# Improving a minibinder for a UPF0033 domain, one trial at a time

The target is a UPF0033 domain-containing protein from Betaproteobacteria, and the binder is an 81-residue minibinder. All structures and binding outcomes described here are computed; none has been measured.

Target sequence: MSENPIEVELDAIGQKCPMPLLSTKKALRNIEKGQILKIIATDKNAVKDLKAFCEYTDHEFIDDRSENETFIIRILKG

Starting binder sequence: GDDDDEEEKLALFLQLMRRFLSQVREFADENGLPLSKDAFRAFFSPAYEKFEPFLGKNPTREAVEDFARKEQRLFIALVLD

In silico complex, binder last:
């Protein structure tokens, strides 16, 4: 059986605007519709940037959480 | 310095957008993404035209940075793909 991972992880720790968004766009190109991209970021603007990005695209912002100045963001590939 | 200086805020906006376009070009080249000179031109002129009246409202430096960030998000979402 062929099994694609449900989630693919992107490490954006230490990246500053606009790099988390650029990296996310590249990562989304390389996964399939229905997969989830999990972004790990430290830029305080990453959550708002990625929410706005999803509003302009077919991708769906799922959720975010923060822990110790790290943000974990999930986007559904549309 | 005077943080409300309109000239300094215009320079800040132009610097942020110039750095952004340089970063995007570098990223596109490294990743084989097509990026035309016309796409840059078509994006930048409207962004600047929107910025001029916003600057006339005497925004804070943080608001100028937020404005530039919003334009950068639009470019990445709509132009690179």

The starting design sits on the target mainly through its helices 1 and 3. On helix 1, binder Phe20 and Gln23 rest against target Pro18, Val24 and Phe27 cover target Leu22, and Asn31 hydrogen-bonds to target Lys26. On helix 3, Ile76 fills a greasy area formed by target Leu21, Leu22 and Phe53, Ala77 lies against Phe53 and Tyr56, and Leu74 also meets Tyr56. Arg73 forms a salt bridge with target Asp49. The backbones of Ile76 and Ala77 hydrogen-bond to target Lys25.

Each trial changes the working design, meaning the best one so far. A mutation is carried forward only if its trial improves on that design.

## Trial 1: Leu80Thr

This mutation alters the loop after helix 3. It is predicted to be deleterious, so the working design keeps Leu80. That leucine only grazes target Leu22 and Lys25, and the variant has no reliable modelled pose. Threonine is smaller and more polar, which may suit this partly greasy spot less well.

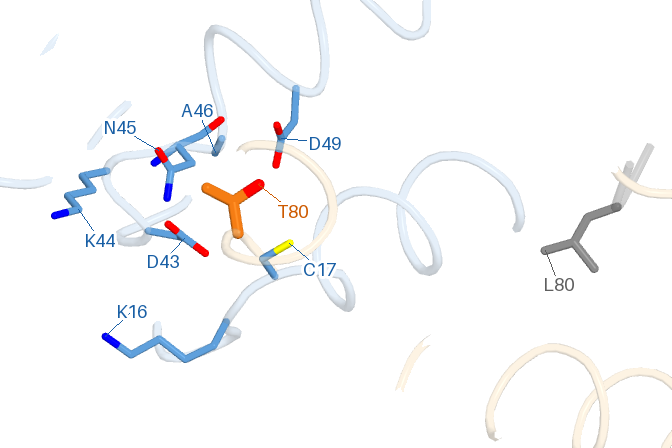
Leu80Thr, laid onto the earlier pose, near target Lys16, Cys17 and Asn45, with the old side chain gray, the new one orange and target residues blue. Only one of the repeated predictions is pictured each time, with dashes for its possible hydrogen bonds; the text follows the consensus of the predictions, so the two can differ.

## Trial 2: Asn31Lys + Leu74Pro

One mutation falls on helix 1, the other on helix 3. Together they rank worse than the working design, and neither is kept. Asn31 hydrogen-bonds to target Lys26, so a lysine there probably sets two positive charges against each other. Leu74 touches Tyr56, and proline tends to disrupt helices. With no dependable pose, the two effects cannot be separated.

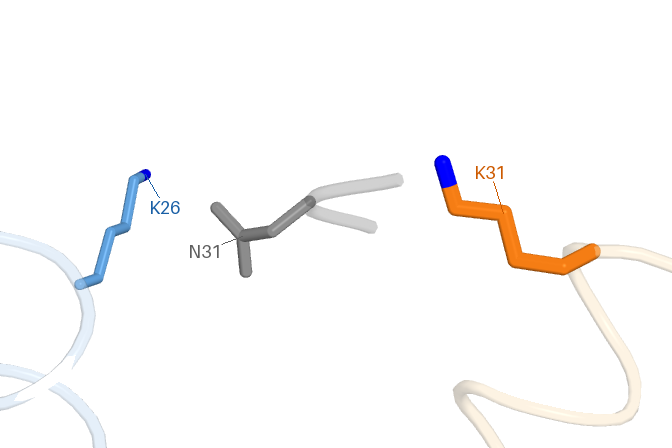
Asn31Lys, laid onto the earlier pose, beside target Lys26.

## Trial 3: Ile76Thr

Here a single helix 3 side chain changes. The variant is expected to be a weaker binder, and Ile76 stays. Isoleucine sits among target Leu21, Leu22 and Phe53. Threonine is similar in shape but more polar, a likely handicap among such nonpolar neighbors, though the model offers no trustworthy pose to confirm it.

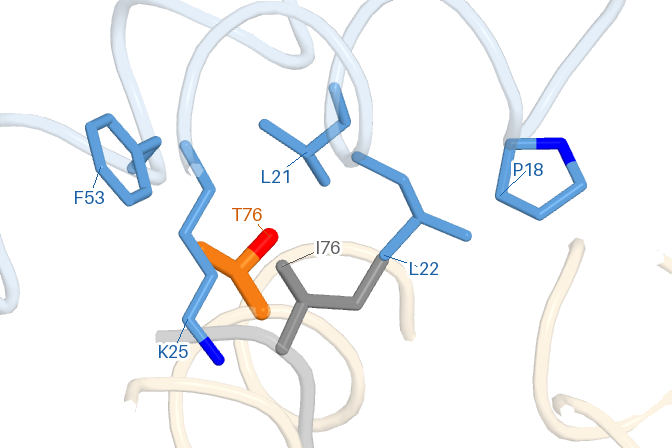
Ile76Thr near target Leu21, Leu22, Lys25 and Phe53.

## Trial 4: Phe20Glu + Phe27Val + Ile76Lys + Ala77Leu

Four contact positions change at once. The set is predicted to bind more weakly, and all four mutations are dropped. Before the change, Phe20 meets Pro18, Phe27 covers Leu22 and Lys26, Ile76 fills the greasy area, and Ala77 lies against Phe53 and Tyr56. Charge replacing nonpolar surface at positions 20 and 76 plausibly hurts, but the bundle assigns no individual blame.

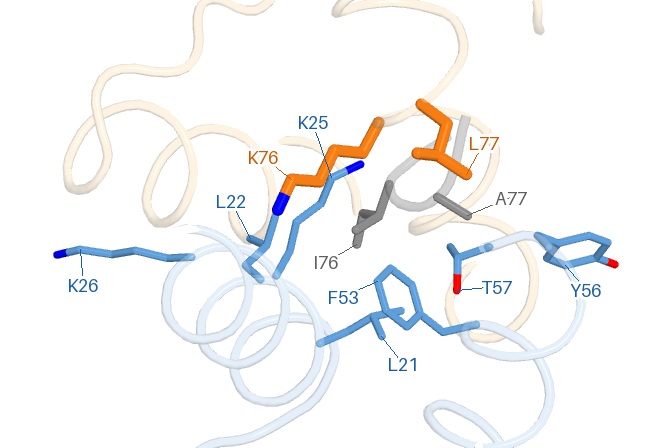
Ala77Leu and Ile76Lys, laid onto the earlier pose, near target Leu21, Leu22, Phe53 and Tyr56.

## Trial 5: Glu26Arg + Arg73Ala

Both mutations involve a charged residue. The pair ranks far better than the working design, and both are carried forward. Arg73 gives up its salt bridge with target Asp49, but binder Arg69 now makes one with the same residue. Ala73 settles against target Ala52 and Phe53. The gain may reflect a small nonpolar side chain fitting there while the charge pairing survives. Residue 26 has no steady target contact before or after, so its share remains unknown.

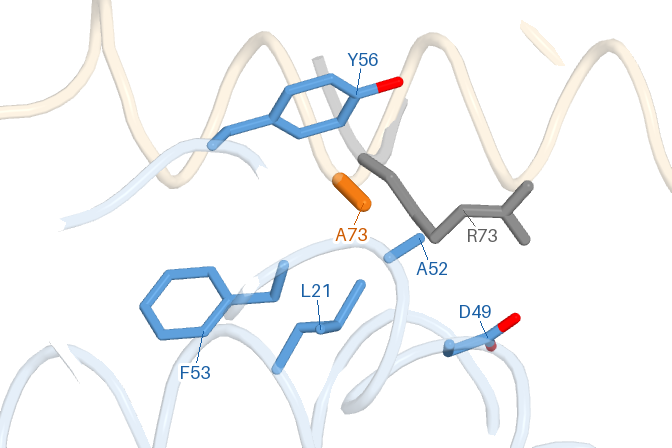
Arg73Ala near target Leu21, Asp49, Ala52 and Phe53.

## Trial 6: Arg69Met + Lys70Arg + Leu74Met + Ala77Ser

These four mutations all lie on helix 3. The combination is predicted to be deleterious, and the working design is unchanged. Met69 still touches Asp49 but cannot keep Arg69's salt bridge with it. Arg70 gains a salt bridge with target Glu55, while residues 74 and 77 keep their old contacts. Losing the charge pair at Asp49 is a reasonable suspect, not a proven cause.

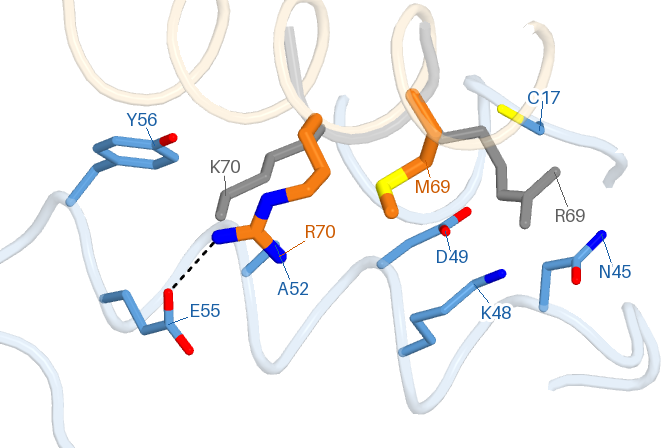
Arg69Met and Lys70Arg near target Asn45, Lys48, Asp49 and Glu55.

## Trial 7: Leu33Ile + Leu74Met + Ile76Glu + Leu78Met

This set spans a loop and helix 3. It ranks far worse, and none of it is retained. Ile76 has the most to lose, since it touches Leu21, Leu22, Lys25 and Phe53, whereas Leu33 and Leu78 make only marginal contacts. A charged glutamate probably fits poorly among those nonpolar residues, even with Lys25 nearby. The variant's own contacts cannot be read with confidence.

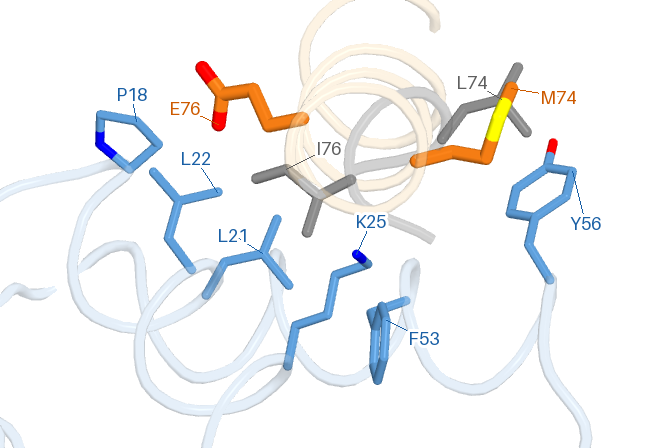
Ile76Glu and Leu74Met near target Leu21, Leu22, Phe53 and Tyr56.

## Trial 8: Arg69Asn + Ala73Ser

Two neighboring contact positions on helix 3 become small and polar. The pair is predicted to bind much more weakly, and the working design keeps Arg69 and Ala73. Arg69 holds the salt bridge with Asp49, and Ala73 lies against Ala52 and Phe53. Asparagine carries no charge to replace that bridge, which may explain part of the drop. The serine's effect is not isolated.

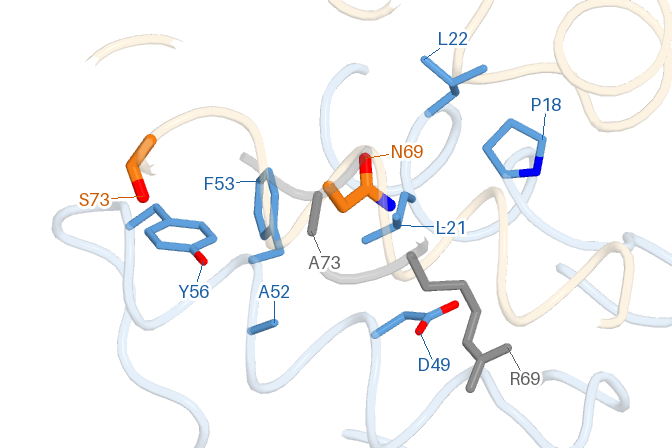
Arg69Asn and Ala73Ser, laid onto the earlier pose, near target Asp49, Ala52 and Phe53.

## Trial 9: Asp81Asn

The binder's last residue loses its negative charge. The mutation is predicted to be neutral, so it is not adopted. Asp81 forms a salt bridge with target Lys25, while Asn81 merely brushes Arg29. The even result suggests that this terminal salt bridge contributes little in the model.

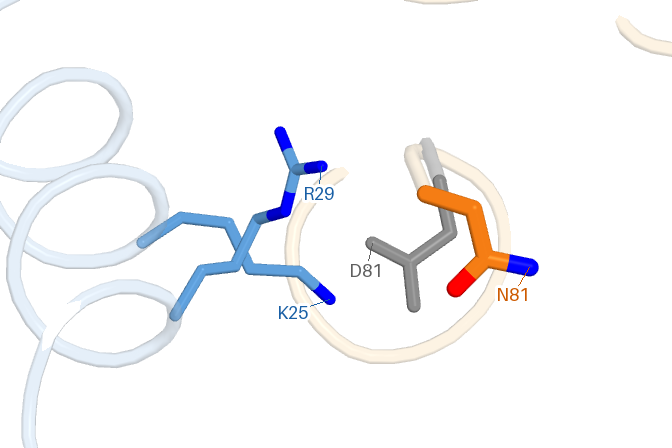
Asp81Asn near target Lys25 and Arg29.

## Trial 10: Phe27Gly + Lys70Tyr

One mutation strips a side chain from helix 1, and the other adds an aromatic ring on helix 3. The pair is expected to be a far weaker binder, and both are discarded. Phe27 covers target Leu22 and Lys26, and glycine leaves nothing to do so, a likely contributor. Lys70 has only a slight contact with Tyr56. No confident pose shows what the tyrosine does.

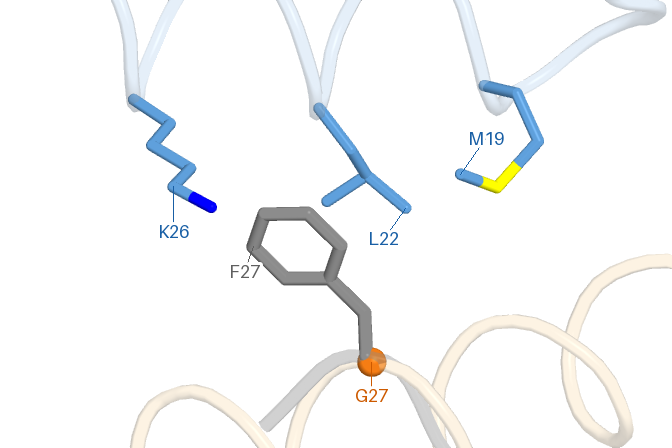
Phe27Gly, laid onto the earlier pose, near target Met19, Leu22 and Lys26.

## Trial 11: Phe27Tyr

The same helix 1 position now keeps its aromatic ring and gains a hydroxyl. The variant ranks level with the working design, which therefore retains Phe27. Tyr27 still covers Leu22 and adds Met19 but gives up Lys26, and Asn31 also loses its packing against Lys26. Preserving the ring probably preserves most of what matters here.

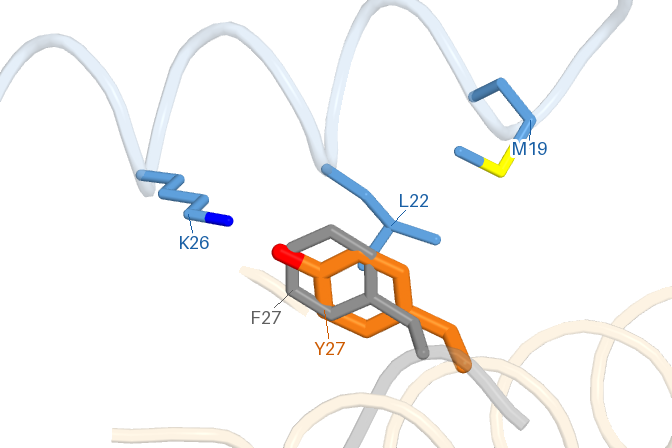
Phe27Tyr near target Met19, Leu22 and Lys26.

## Trial 12: Lys70Phe + Leu80Phe

Two bulky aromatic residues enter at the edge of the interface. The pair is predicted to be strongly deleterious, and neither is carried forward. Lys70 only skims Tyr56, while Leu80 contributes a backbone hydrogen bond to Lys25. The added bulk may be hard to accommodate, but without a credible pose the cause stays open.

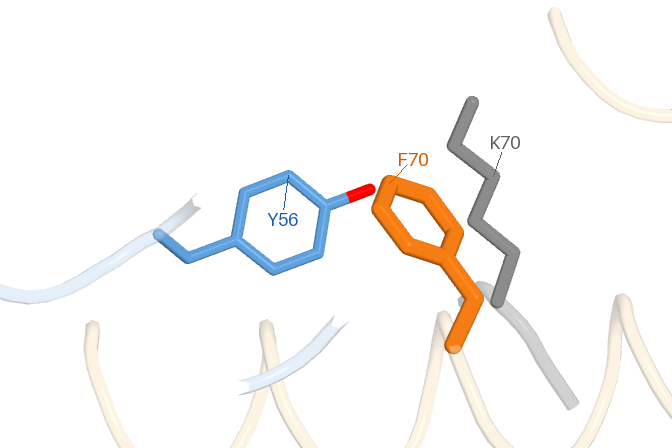
Lys70Phe, laid onto the earlier pose, beside target Tyr56.

## Trial 13: Val24Thr + Leu74Lys + Ile76Val + Asp81Asn

This bundle touches helix 1, helix 3 and the terminal loop. It is predicted to bind more tightly, and all four mutations join the working design. Val76 keeps every contact of Ile76, including the backbone hydrogen bond to Lys25. Lys74 still lies against Tyr56, Thr24 rests more firmly on Leu22, and Leu78 now reaches Tyr56. The backbone of Asn81 hydrogen-bonds to Arg29. Asp81Asn was neutral alone, so the benefit probably lies elsewhere or in the combination.

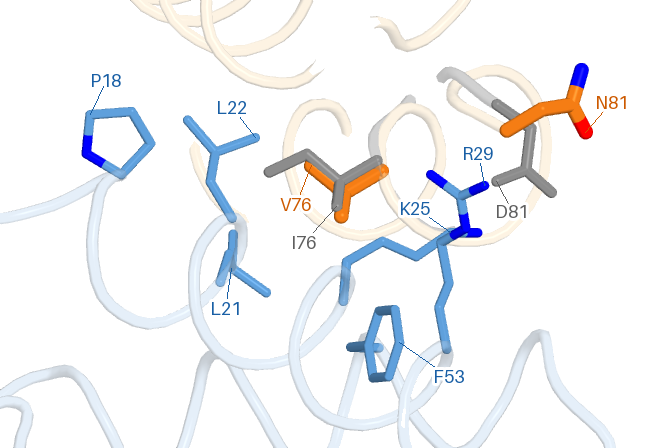
Ile76Val and Asp81Asn near target Leu21, Leu22, Lys25, Arg29 and Phe53.

## Trial 14: Phe27Tyr + Leu33Val + Gln72Glu + Leu78Ile

Phe27Tyr returns with three companions. The set ranks far worse, and the working design stands. Tyr27 keeps Leu22 but loses Met19 and Lys26, Val33 loses its light touch on Arg29, and Ile78 still meets Tyr56. Since Phe27Tyr was neutral alone in an earlier background, the companions or their combination are likelier causes. These modest contact changes do not fully explain so large a drop.

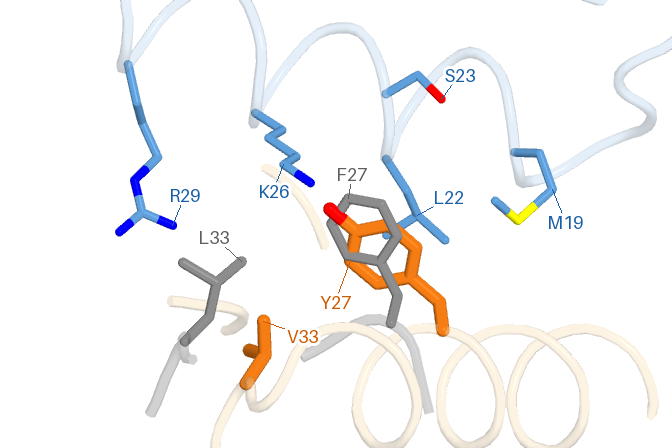
Phe27Tyr and Leu33Val near target Met19, Leu22, Lys26 and Arg29.

## Trial 15: Phe20His + Phe27Val + Lys70Pro + Leu80Phe

Four positions change across both helices and the loop. The variant is predicted to bind far more weakly, and every mutation is rejected. Valine is smaller than the phenylalanine that covers Met19, Leu22 and Lys26, and proline is a poor helix residue. Either could contribute, but no reliable pose separates them.

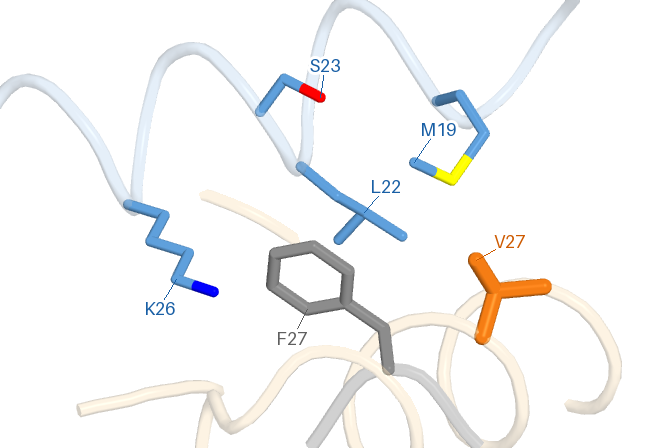
Phe27Val near target Met19, Leu22, Ser23 and Lys26.

## Trial 16: Leu33Met

A single loop residue changes. The mutation is predicted to be beneficial, and Met33 enters the working design. Leu33 only glances off target Arg29, whereas Met33 packs against it properly. Methionine's longer, flexible side chain probably gives it the extra reach.

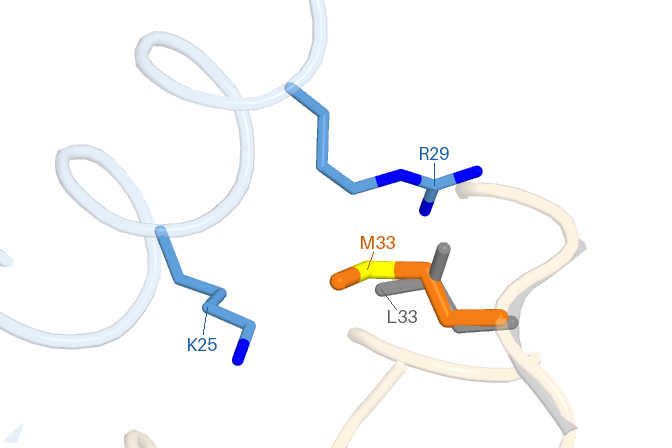
Leu33Met near target Lys25 and Arg29.

## The final design

The design from trial 16 is the overall best, and is predicted to bind far more tightly than the start. It carries Val24Thr, Glu26Arg, Leu33Met, Arg73Ala, Leu74Lys, Ile76Val and Asp81Asn.

Final binder sequence: GDDDDEEEKLALFLQLMRRFLSQTRRFADENGMPLSKDAFRAFFSPAYEKFEPFLGKNPTREAVEDFARKEQAKFVALVLN

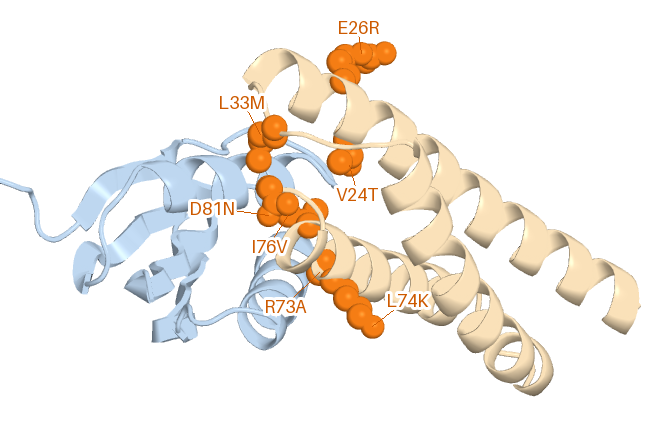
The whole final complex, with the target pale blue, the binder pale orange and the changed side chains as orange spheres.

## What this target wants from a binder

The predictions favor a compact nonpolar residue at position 76, facing target Leu21, Leu22 and Phe53. Isoleucine and valine both serve; threonine is worse alone, and lysine and glutamate appear only in losing sets. At position 27, an aromatic ring over Leu22 looks best: tyrosine alone matches phenylalanine, while sets with valine or glycine there do worse.

Next to these, alanine at 73 suits the surface of Ala52 and Phe53, and arginine at 69 pairs with Asp49. Both readings come from combined mutations, so they remain tentative. Position 33 favors methionine against Arg29, and position 74 tolerates lysine beside Tyr56. Leucine at 80 is better left alone, since threonine there is unfavorable by itself.

Things to avoid are charge in the greasy center, loss of the partner for Asp49, and added positive charge near Lys26. Phe20, Lys70 and Ala77 also seem best kept, though their replacements were tested only in groups.